Q: What is being bound, and how does the starting design sit on it?

A: The target is a putative restriction endonuclease from Enterobacteriaceae, and the binder is an antibody Fv made of two chains, VH and VL. All structures and binding outcomes here are computed predictions, not measurements. Residues are numbered sequentially along each chain.

Target: MESNSAARLKAELIEHNVSGSFDAGNFALLTKKPRLIDTLANQLLETHFPASLQNNIADELGFDIQHTLSQRDPKFCQMVLRAYNYQCAICGFNMRHDNAPIALEAAHIRWKQHQGPCEVPNGLALCAIHHKAFDRGSIGLDENMRIVISEAVNGTSAVVQQLFWDYAEKVITLPQSKSNYPNEKFIEWHQTEVFKKA

Starting design: VH: EVQLVESGGGLVQPGGSLRLSCAASGFTDDVGAMHWVRQAPGKGLEWVASINPHFGTTYYADSVKGRFTISADTSKNTAYLQMNSLRAEDTAVYYCARVDLYSPSGNAFAYWGQGTLVTVSS VL: DIQMTQSPSSLSASVGDRVTITCRASQSIINELAWYQQKPGKAPKLLIYSASSLQSGVPSRFSGSRSGTDFTLTISSLQPEDFATYYCQQTYFTKGGQKTFGQGTKVEIK

Backbone model:
Amino acid sequence: MESNSAARLKAELIEHNVSGSFDAGNFALLTKKPRLIDTLANQLLETHFPASLQNNIADELGFDIQHTLSQRDPKFCQMVLRAYNYQCAICGFNMRHDNAPIALEAAHIRWKQHQGPCEVPNGLALCAIHHKAFDRGSIGLDENMRIVISEAVNGTSAVVQQLFWDYAEKVITLPQSKSNYPNEKFIEWHQTEVFKKA
Amino acid sequence: EVQLVESGGGLVQPGGSLRLSCAASGFTDDVGAMHWVRQAPGKGLEWVASINPHFGTTYYADSVKGRFTISADTSKNTAYLQMNSLRAEDTAVYYCARVDLYSPSGNAFAYWGQGTLVTVSS
Amino acid sequence: DIQMTQSPSSLSASVGDRVTITCRASQSIINELAWYQQKPGKAPKLLIYSASSLQSGVPSRFSGSRSGTDFTLTISSLQPEDFATYYCQQTYFTKGGQKTFGQGTKVEIK
């Protein structure tokens, strides 16, 4: 199988407004070493996108990257999950296998890649479904910590109703300590830069 | 019973200063922002400033930036508006307002004080 | 910044009339629009929140609707106590934290 990764890296570079700045020698190296292309793609994804989006982008582009690891700060993850009593702040999801939470994650409100600090007021405990929706801007928060749903969201099934529409305009489940509440300045950034009105 | 009571209005010369207070009572939990809204005589409502009392995050209308400072004392359930370098166009009734965080009223200002009059005149 | 354009600035109507007041936002504010009633010498009173939801204790003759960035307050059968000034307000949270009011509509007895 020749380098499908090389062809897809070229498409990704064009898609992200990267011109053909490779000289002939660098281009030849990339086409001969497909694993180098995957490494470069992973670096670009890690630099510009939160981990919740990296898998979808990599899958659309056909790169084989290690997708385990937007959460490279286990201390942040542990502090956020503890502050929210190991429950999704939106739906209360708290499933565990033995002693390990399943699909419960620490989301940055302001993305780490855009100077969001690794501190609890910039974190939400979210199940994987809500985490992905939040980073996509399909859902957000207002200054009163109420859930906002983008008008671009569609979905009529009972599961979508139960996970999203039923929570519209409701305050999230807040941490017990007020010092752990989402800080309004990070919410402002997310509502301005990430949330999709329509 | 929820109440908002403004005080501190009065007559002041241009260039002078006043400090308004908004005392809140009867709220069960107050994580929502406090807002100041003013109304010049015969004119419409103008949002002036907001504060998140817990983190101290503040927002100001362009017309008052650099001259007005909003603050809060959570131990007294009171917000303040320090108004400096007052101008004739700052003459207005000043209201404080809050959302109802735990009732269905969205992000609208469900609670208003009675207002306090500020007159800036030589 | 989000501008709110309210019209008309005033209107005259009789008891029993259907009255409509409109507000246009300069950009999308989703459903983050409130309507207030204000009588002379009094603080504003919330009527409608989230564009179309009726505040508790407000008579059902008041209703709100939305089409894109155009919002409408309707009074289905005007009563004597409804002669007042009405304001719309956008409540959408974004950069700068602004909570912009429309210019107001005075409803007067004909």

In the starting model, VH uses its second and third CDRs. Asn52, Thr57 and Tyr59 meet the target's acidic Glu184 and Glu188, His54 meets Lys178, and Phe55 lies against Pro121, Tyr181 and Asn183. Leu101 rests on Asn144 and Val171, while Asn107 hydrogen-bonds to Asp142 and Asn144. On the VL side, Ser28, Ile30 and Tyr92 contact Lys197, Phe93 covers a patch around Ile187 and Glu188, and Arg66 and Lys99 form salt bridges with Glu151 and Glu143. VL Glu32 sits close to Asp142, which carries the same charge.

## Trial 1: VH Ser103Ala

Q: Ser103 is in CDR-H3. What happens when the replacement Ser103Ala removes its hydroxyl?

A: The calculation sees essentially no change, so the reference keeps Ser103. Serine makes only slight contact with the target's Arg146, and alanine does the same. The hydroxyl probably contributes little here.

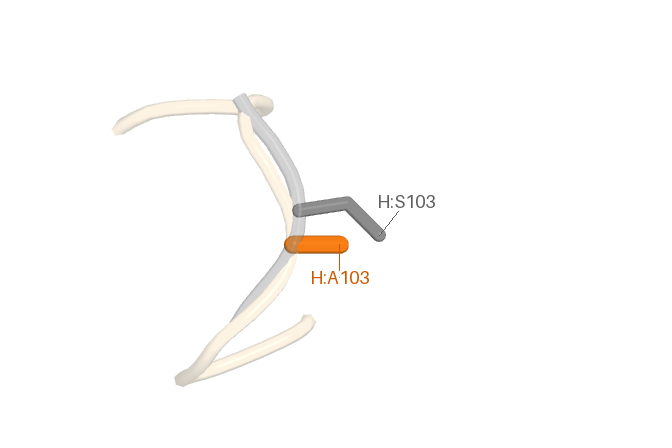
VH Ser103Ala in close-up, with the old side chain in gray and the new one in orange; target residues would be blue, but none is close enough to be drawn. These views use one predicted model apiece and draw its polar contacts as dashes; the text follows the consensus of the predictions, so the two can differ.

## Trial 2: VH Val31Phe + Tyr102Trp

Q: One replacement enlarges a CDR-H1 side chain, and the other exchanges one CDR-H3 aromatic for another. How does the pair fare?

A: It is a better predicted binder than the reference, and both replacements are carried forward. Val31 only grazes Lys178 and Tyr181, whereas Phe31 lies against Met145, Leu174 and Tyr181. Trp102 has no steady target contact in this model. The larger, greasier Phe31 may account for the gain, but the two were not tried apart.

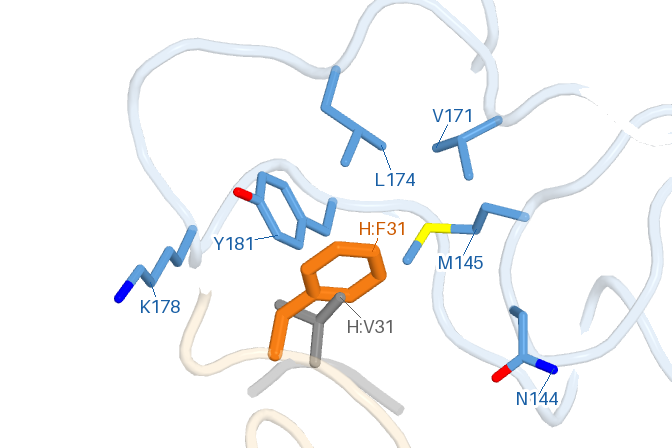
VH Val31Phe in close-up, with the target's Asn144, Met145, Val171, Leu174, Lys178 and Tyr181.

## Trial 3: VL Tyr92Leu + Gln98Leu

Q: Both positions are in CDR-L3. Can leucine serve at each?

A: Computed binding goes down sharply, and the reference stands. Tyr92 had rested against the target's Phe195 and Lys197, while Gln98 had no steady contact. In the variant, neither leucine is placed reliably. Losing the aromatic ring at 92 is a plausible cause, though the pair cannot be separated.

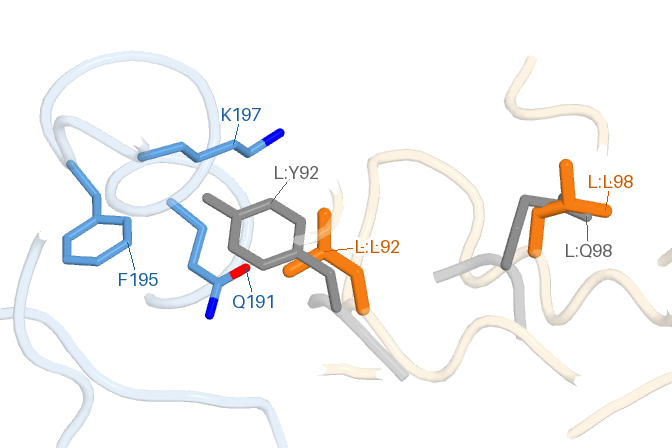
VL Tyr92Leu and Gln98Leu in close-up, with the target's Gln191, Phe195 and Lys197.

## Trial 4: VH His54Leu + Phe55Leu

Q: These neighbors are in CDR-H2. What if both become leucine?

A: The calculation strongly disfavors the change, so His54 and Phe55 stay. Leu54 still rests on Lys178 and Tyr181, but Leu55 keeps only Asn183, losing Pro121 and Tyr181. In VL, Tyr92 gains a hydrogen bond to Gln191, while Thr94 and Lys95 lose contacts with Thr192. The smaller, non-aromatic side chain at 55 probably covers less surface, but the share owed to each replacement is unknown.

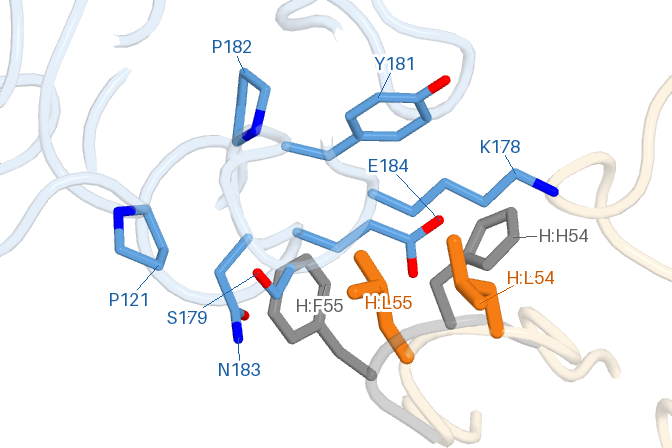
VH His54Leu and Phe55Leu in close-up, with the target's Pro121, Lys178, Ser179, Tyr181, Pro182, Asn183 and Glu184.

## Trial 5: VH Leu101Ser + VL Ile30His

Q: Here a CDR-H3 leucine and a CDR-L1 isoleucine both give way to polar side chains. What follows?

A: The pair scores far below the reference, and neither replacement is kept. Leu101 had rested on Asn144, and Ile30 on Glu151 and Lys197. The model cannot place either new side chain with confidence. Loss of greasy surface is a likely reason, but the trial does not show at which position it matters more.

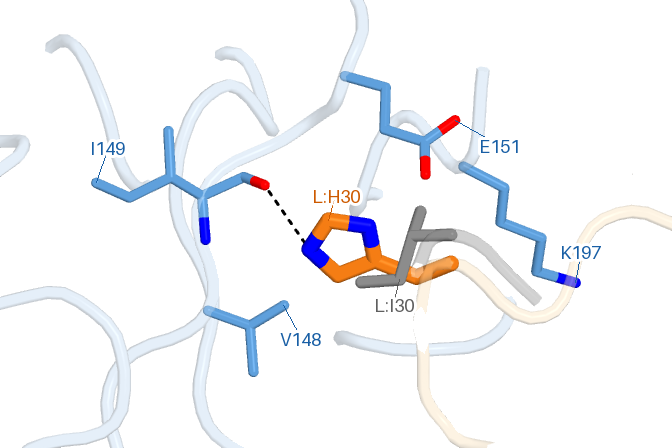
VL Ile30His in close-up, with the target's Val148, Ile149, Glu151 and Lys197.

## Trial 6: VH Asn107Arg

Q: Asn107, in CDR-H3, hydrogen-bonds to the target's Asp142. Would a long, positively charged arginine do as well beside that acid?

A: No; it is a much poorer predicted binder, and Asn107 remains. Arginine's position is uncertain in the model, so the old hydrogen bond cannot be counted on. Opposite charge alone evidently does not rescue the replacement, and arginine's size may be the problem.

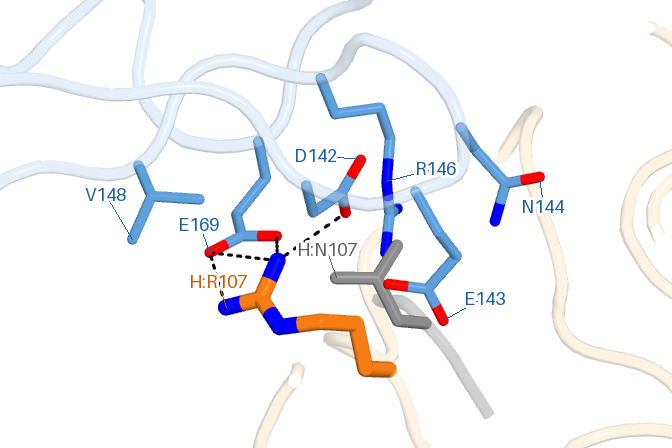
VH Asn107Arg in close-up, with the target's Asp142, Glu143, Asn144, Arg146, Val148 and Glu169.

## Trial 7: VH Leu101His + VL Gly96Arg

Q: Leu101 is replaced again, this time together with a CDR-L3 glycine. Does the combination hold?

A: Binding is predicted to weaken greatly, and the reference is unchanged. Leu101 had lain against Asn144, and the backbone of Gly96 had hydrogen-bonded to Glu188. Neither new residue has a dependable position. A bulky side chain where glycine had none may be hard to fit, but the histidine could equally be to blame.

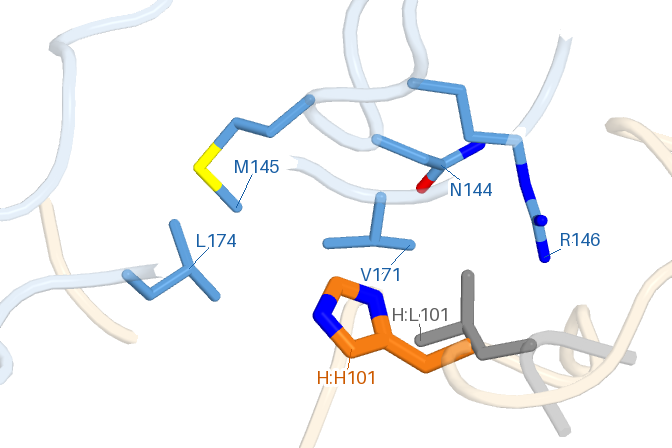
VH Leu101His in close-up, with the target's Asn144, Met145, Arg146, Val171 and Leu174.

## Trial 8: VH Phe55Trp + VL Glu32Arg

Q: In CDR-H2 a larger aromatic replaces phenylalanine; in CDR-L1 a positive charge replaces a negative one. What is the result?

A: Computed binding goes up, and the reference now carries Trp55 and Arg32. Trp55 keeps Pro121, Tyr181 and Asn183, and adds Ser179 and a hydrogen bond to the backbone of Pro182. Glu32 had faced the like charge of Asp142; Arg32 instead forms salt bridges with Asp142 and Glu169. Both changes look helpful, but the gain belongs to the pair.

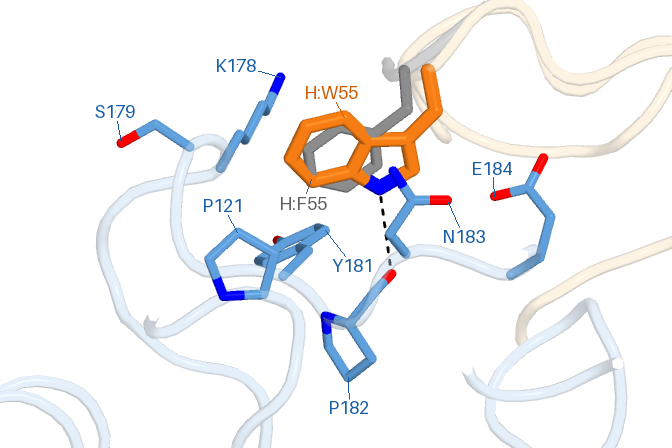
VH Phe55Trp in close-up, with the target's Pro121, Lys178, Ser179, Tyr181, Pro182, Asn183 and Glu184.

## Trial 9: VH Asn52Gln + Leu101Met

Q: Each replacement keeps the general character of the original side chain, in CDR-H2 and CDR-H3. Is that enough?

A: The pair scores below the reference, so Asn52 and Leu101 stay. Gln52 touches Glu143 and Glu184 but loses the hydrogen bond to Glu184. Met101 keeps its predecessor's contacts with Asn144 and Arg146. Elsewhere, VL Arg32 loses its salt bridge with Glu169. Gln52 may simply be a poorer fit, though the two effects are not isolated.

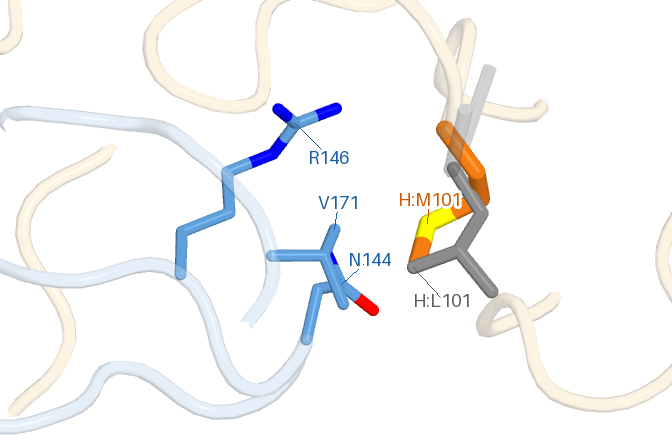
VH Leu101Met in close-up, with the target's Asn144, Arg146 and Val171.

## Trial 10: VH Leu101Phe

Q: What does an aromatic ring do at 101, tried alone?

A: It is favored by the calculation, and Phe101 joins the reference. Phe101 rests on Asn144 and now Met145, while its backbone hydrogen bond shifts from Arg146 to Asn144. Nearby, Trp102 gains contact with Met145 and Tyr181. There are costs: Asn52 loses its hydrogen bond to Glu184, and Trp55 loses two contacts. The larger greasy surface beside Met145 probably outweighs them.

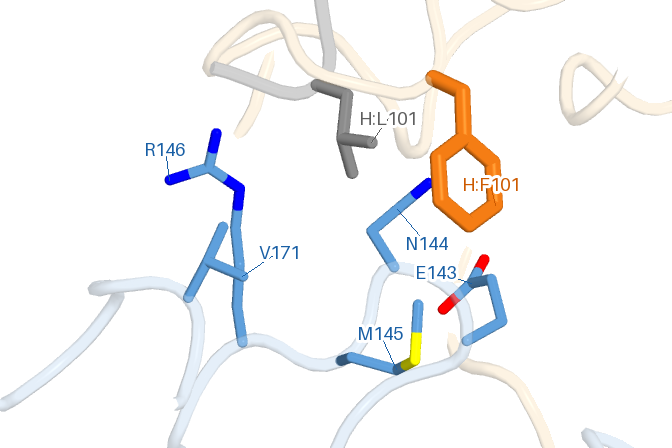
VH Leu101Phe in close-up, with the target's Glu143, Asn144, Met145, Arg146 and Val171.

## Trial 11: VL Ser28Asn + Phe93Thr

Q: Ser28 is in CDR-L1 and Phe93 in CDR-L3. What if they become asparagine and threonine?

A: The variant is a far poorer predicted binder, and both original residues stay. Asn28 keeps the contacts with Lys197. Thr93 gains a hydrogen bond to Glu143 but gives up Glu184, Ile187 and Glu188, and VH Tyr59 also loses Glu188. The loss of the large aromatic at 93 is the likelier cause, though not a proven one.

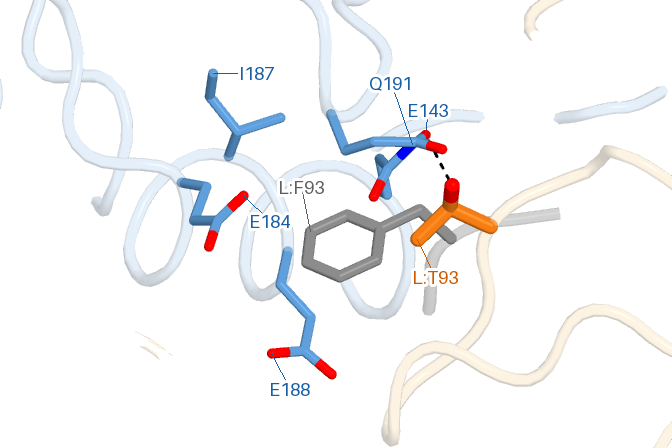
VL Phe93Thr in close-up, with the target's Glu143, Glu184, Ile187, Glu188 and Gln191.

## Trial 12: VL Arg32Leu

Q: How does an uncharged leucine compare with Arg32?

A: Binding is predicted to weaken by a large margin, so Arg32 is retained. The salt bridges with Asp142 and Glu169 disappear, and leucine only skims Val148. VH gains a salt bridge from Asp30 to Lys178, but this does not make up the difference. The missing positive charge is the probable reason.

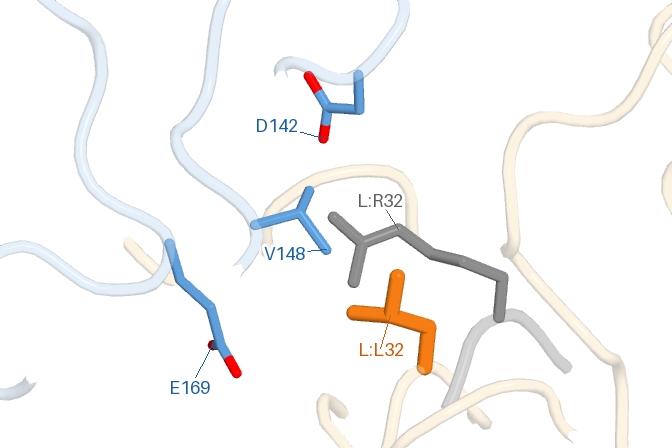
VL Arg32Leu in close-up, with the target's Asp142, Val148 and Glu169.

## Trial 13: VL Ile30Ala + Arg32Ile

Q: Two CDR-L1 positions change together, one to a smaller side chain and one to an uncharged one. How do they do?

A: Computed binding drops steeply, and the reference holds. Ala30 still touches Glu151 but loses Val148 and Lys197. Ile32 has no steady target contact, so both salt bridges are gone. Lost charge at 32 fits the previous trial; how much the smaller side chain at 30 adds is unclear.

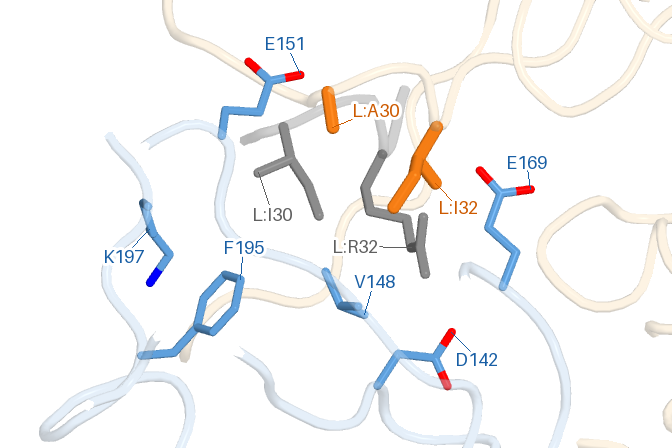
VL Ile30Ala and Arg32Ile in close-up, with the target's Asp142, Val148, Glu151, Glu169, Phe195 and Lys197.

## Trial 14: VH Asp30Thr

Q: Asp30, in CDR-H1, has no steady target contact in the reference. Is it free to become threonine?

A: Not according to the calculation, which disfavors the replacement; Asp30 stays. Thr30 touches Lys178 only lightly. Other contacts shift both ways: Asn52 regains its hydrogen bond to Glu184, while Trp102 loses Val171. These contacts do not clearly explain the result, though losing a negative charge near Lys178 may contribute.

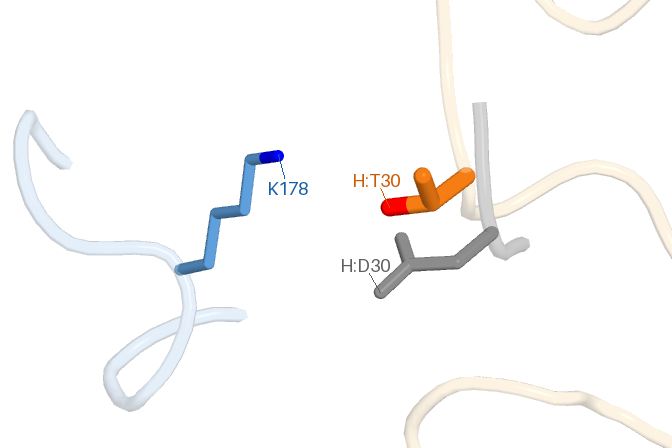
VH Asp30Thr in close-up, with the target's Lys178.

## Trial 15: VH Trp55Gln

Q: What if the CDR-H2 tryptophan becomes a polar, non-aromatic glutamine?

A: The variant scores far below the reference, which keeps Trp55. Tryptophan had covered Tyr181, Pro182, Asn183 and Glu184, whereas glutamine cannot be placed with confidence. Its lack of a broad aromatic surface is the likely reason.

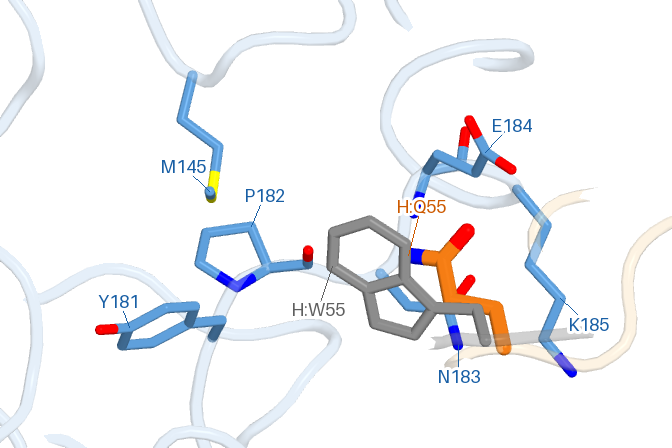
VH Trp55Gln in close-up, with the variant laid onto the earlier design's pose and the target's Met145, Tyr181, Pro182, Asn183, Glu184 and Lys185.

## Trial 16: VH Phe101Tyr

Q: Tyrosine keeps the ring at 101 and adds a hydroxyl. Does that suit the site?

A: It is a poorer predicted binder, so Phe101 stays. Tyr101 still rests on Asn144 but loses Met145, and its backbone hydrogen bond moves to Arg146. Trp102 loses Met145 too. The added polar group may be unwelcome beside that greasy residue.

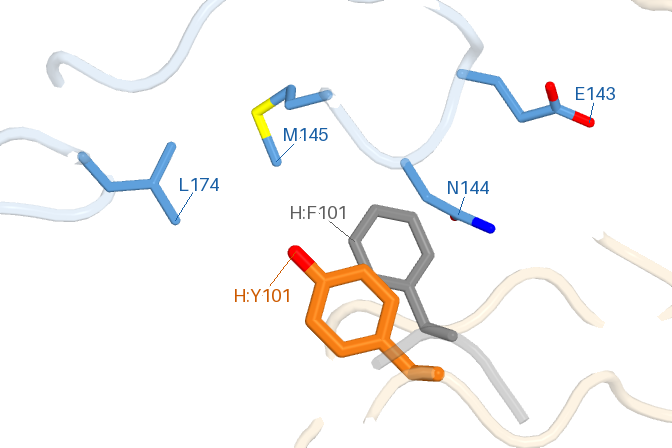
VH Phe101Tyr in close-up, with the target's Glu143, Asn144, Met145 and Leu174.

## The design that results

Q: Which design ends up best?

A: It is the reference left by trial 10, with Phe31, Trp55, Phe101 and Trp102 in VH and Arg32 in VL. It is predicted to bind far better than the starting design.

Final design: VH: EVQLVESGGGLVQPGGSLRLSCAASGFTDDFGAMHWVRQAPGKGLEWVASINPHWGTTYYADSVKGRFTISADTSKNTAYLQMNSLRAEDTAVYYCARVDFWSPSGNAFAYWGQGTLVTVSS VL: DIQMTQSPSSLSASVGDRVTITCRASQSIINRLAWYQQKPGKAPKLLIYSASSLQSGVPSRFSGSRSGTDFTLTISSLQPEDFATYYCQQTYFTKGGQKTFGQGTKVEIK

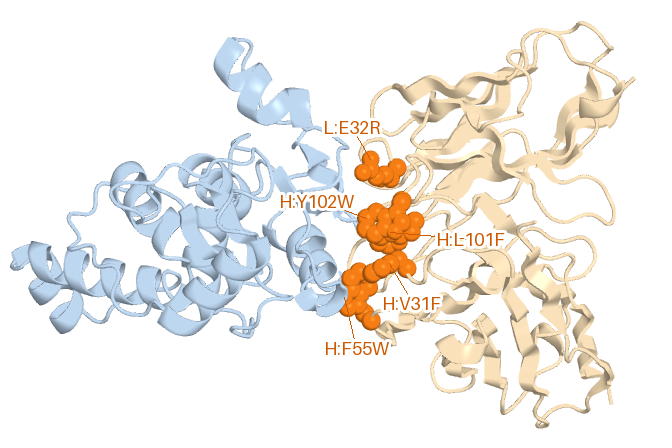
The whole final complex, with the target in pale blue, the binder in pale orange and the side chains that differ from the start as orange spheres.

## What this target wants from a binder

Q: What should a reader take away?

A: The predictions favor large aromatics in VH. Position 55 wants a broad ring against Tyr181 and Asn183, and glutamine there is strongly disfavored. Position 101 wants a greasy side chain near Asn144 and Met145: phenylalanine beats leucine and tyrosine, while serine and histidine did badly only in pairs. Phe31 and Trp102 came in together, so their separate worth is open.

In VL, position 32 wants a positive charge facing Asp142 and Glu169; uncharged replacements fare much worse. Aromatics at 92 and 93 and a greasy residue at 30 appear useful, as does glycine at 96, but each was tested only alongside another change.

The predictions also favor keeping VH Asn107, which arginine cannot replace, and VH Asp30, for reasons less clear. The main things to avoid are negative charge beside Asp142, small or polar side chains in the aromatic positions, and bulk where a compact residue already fits.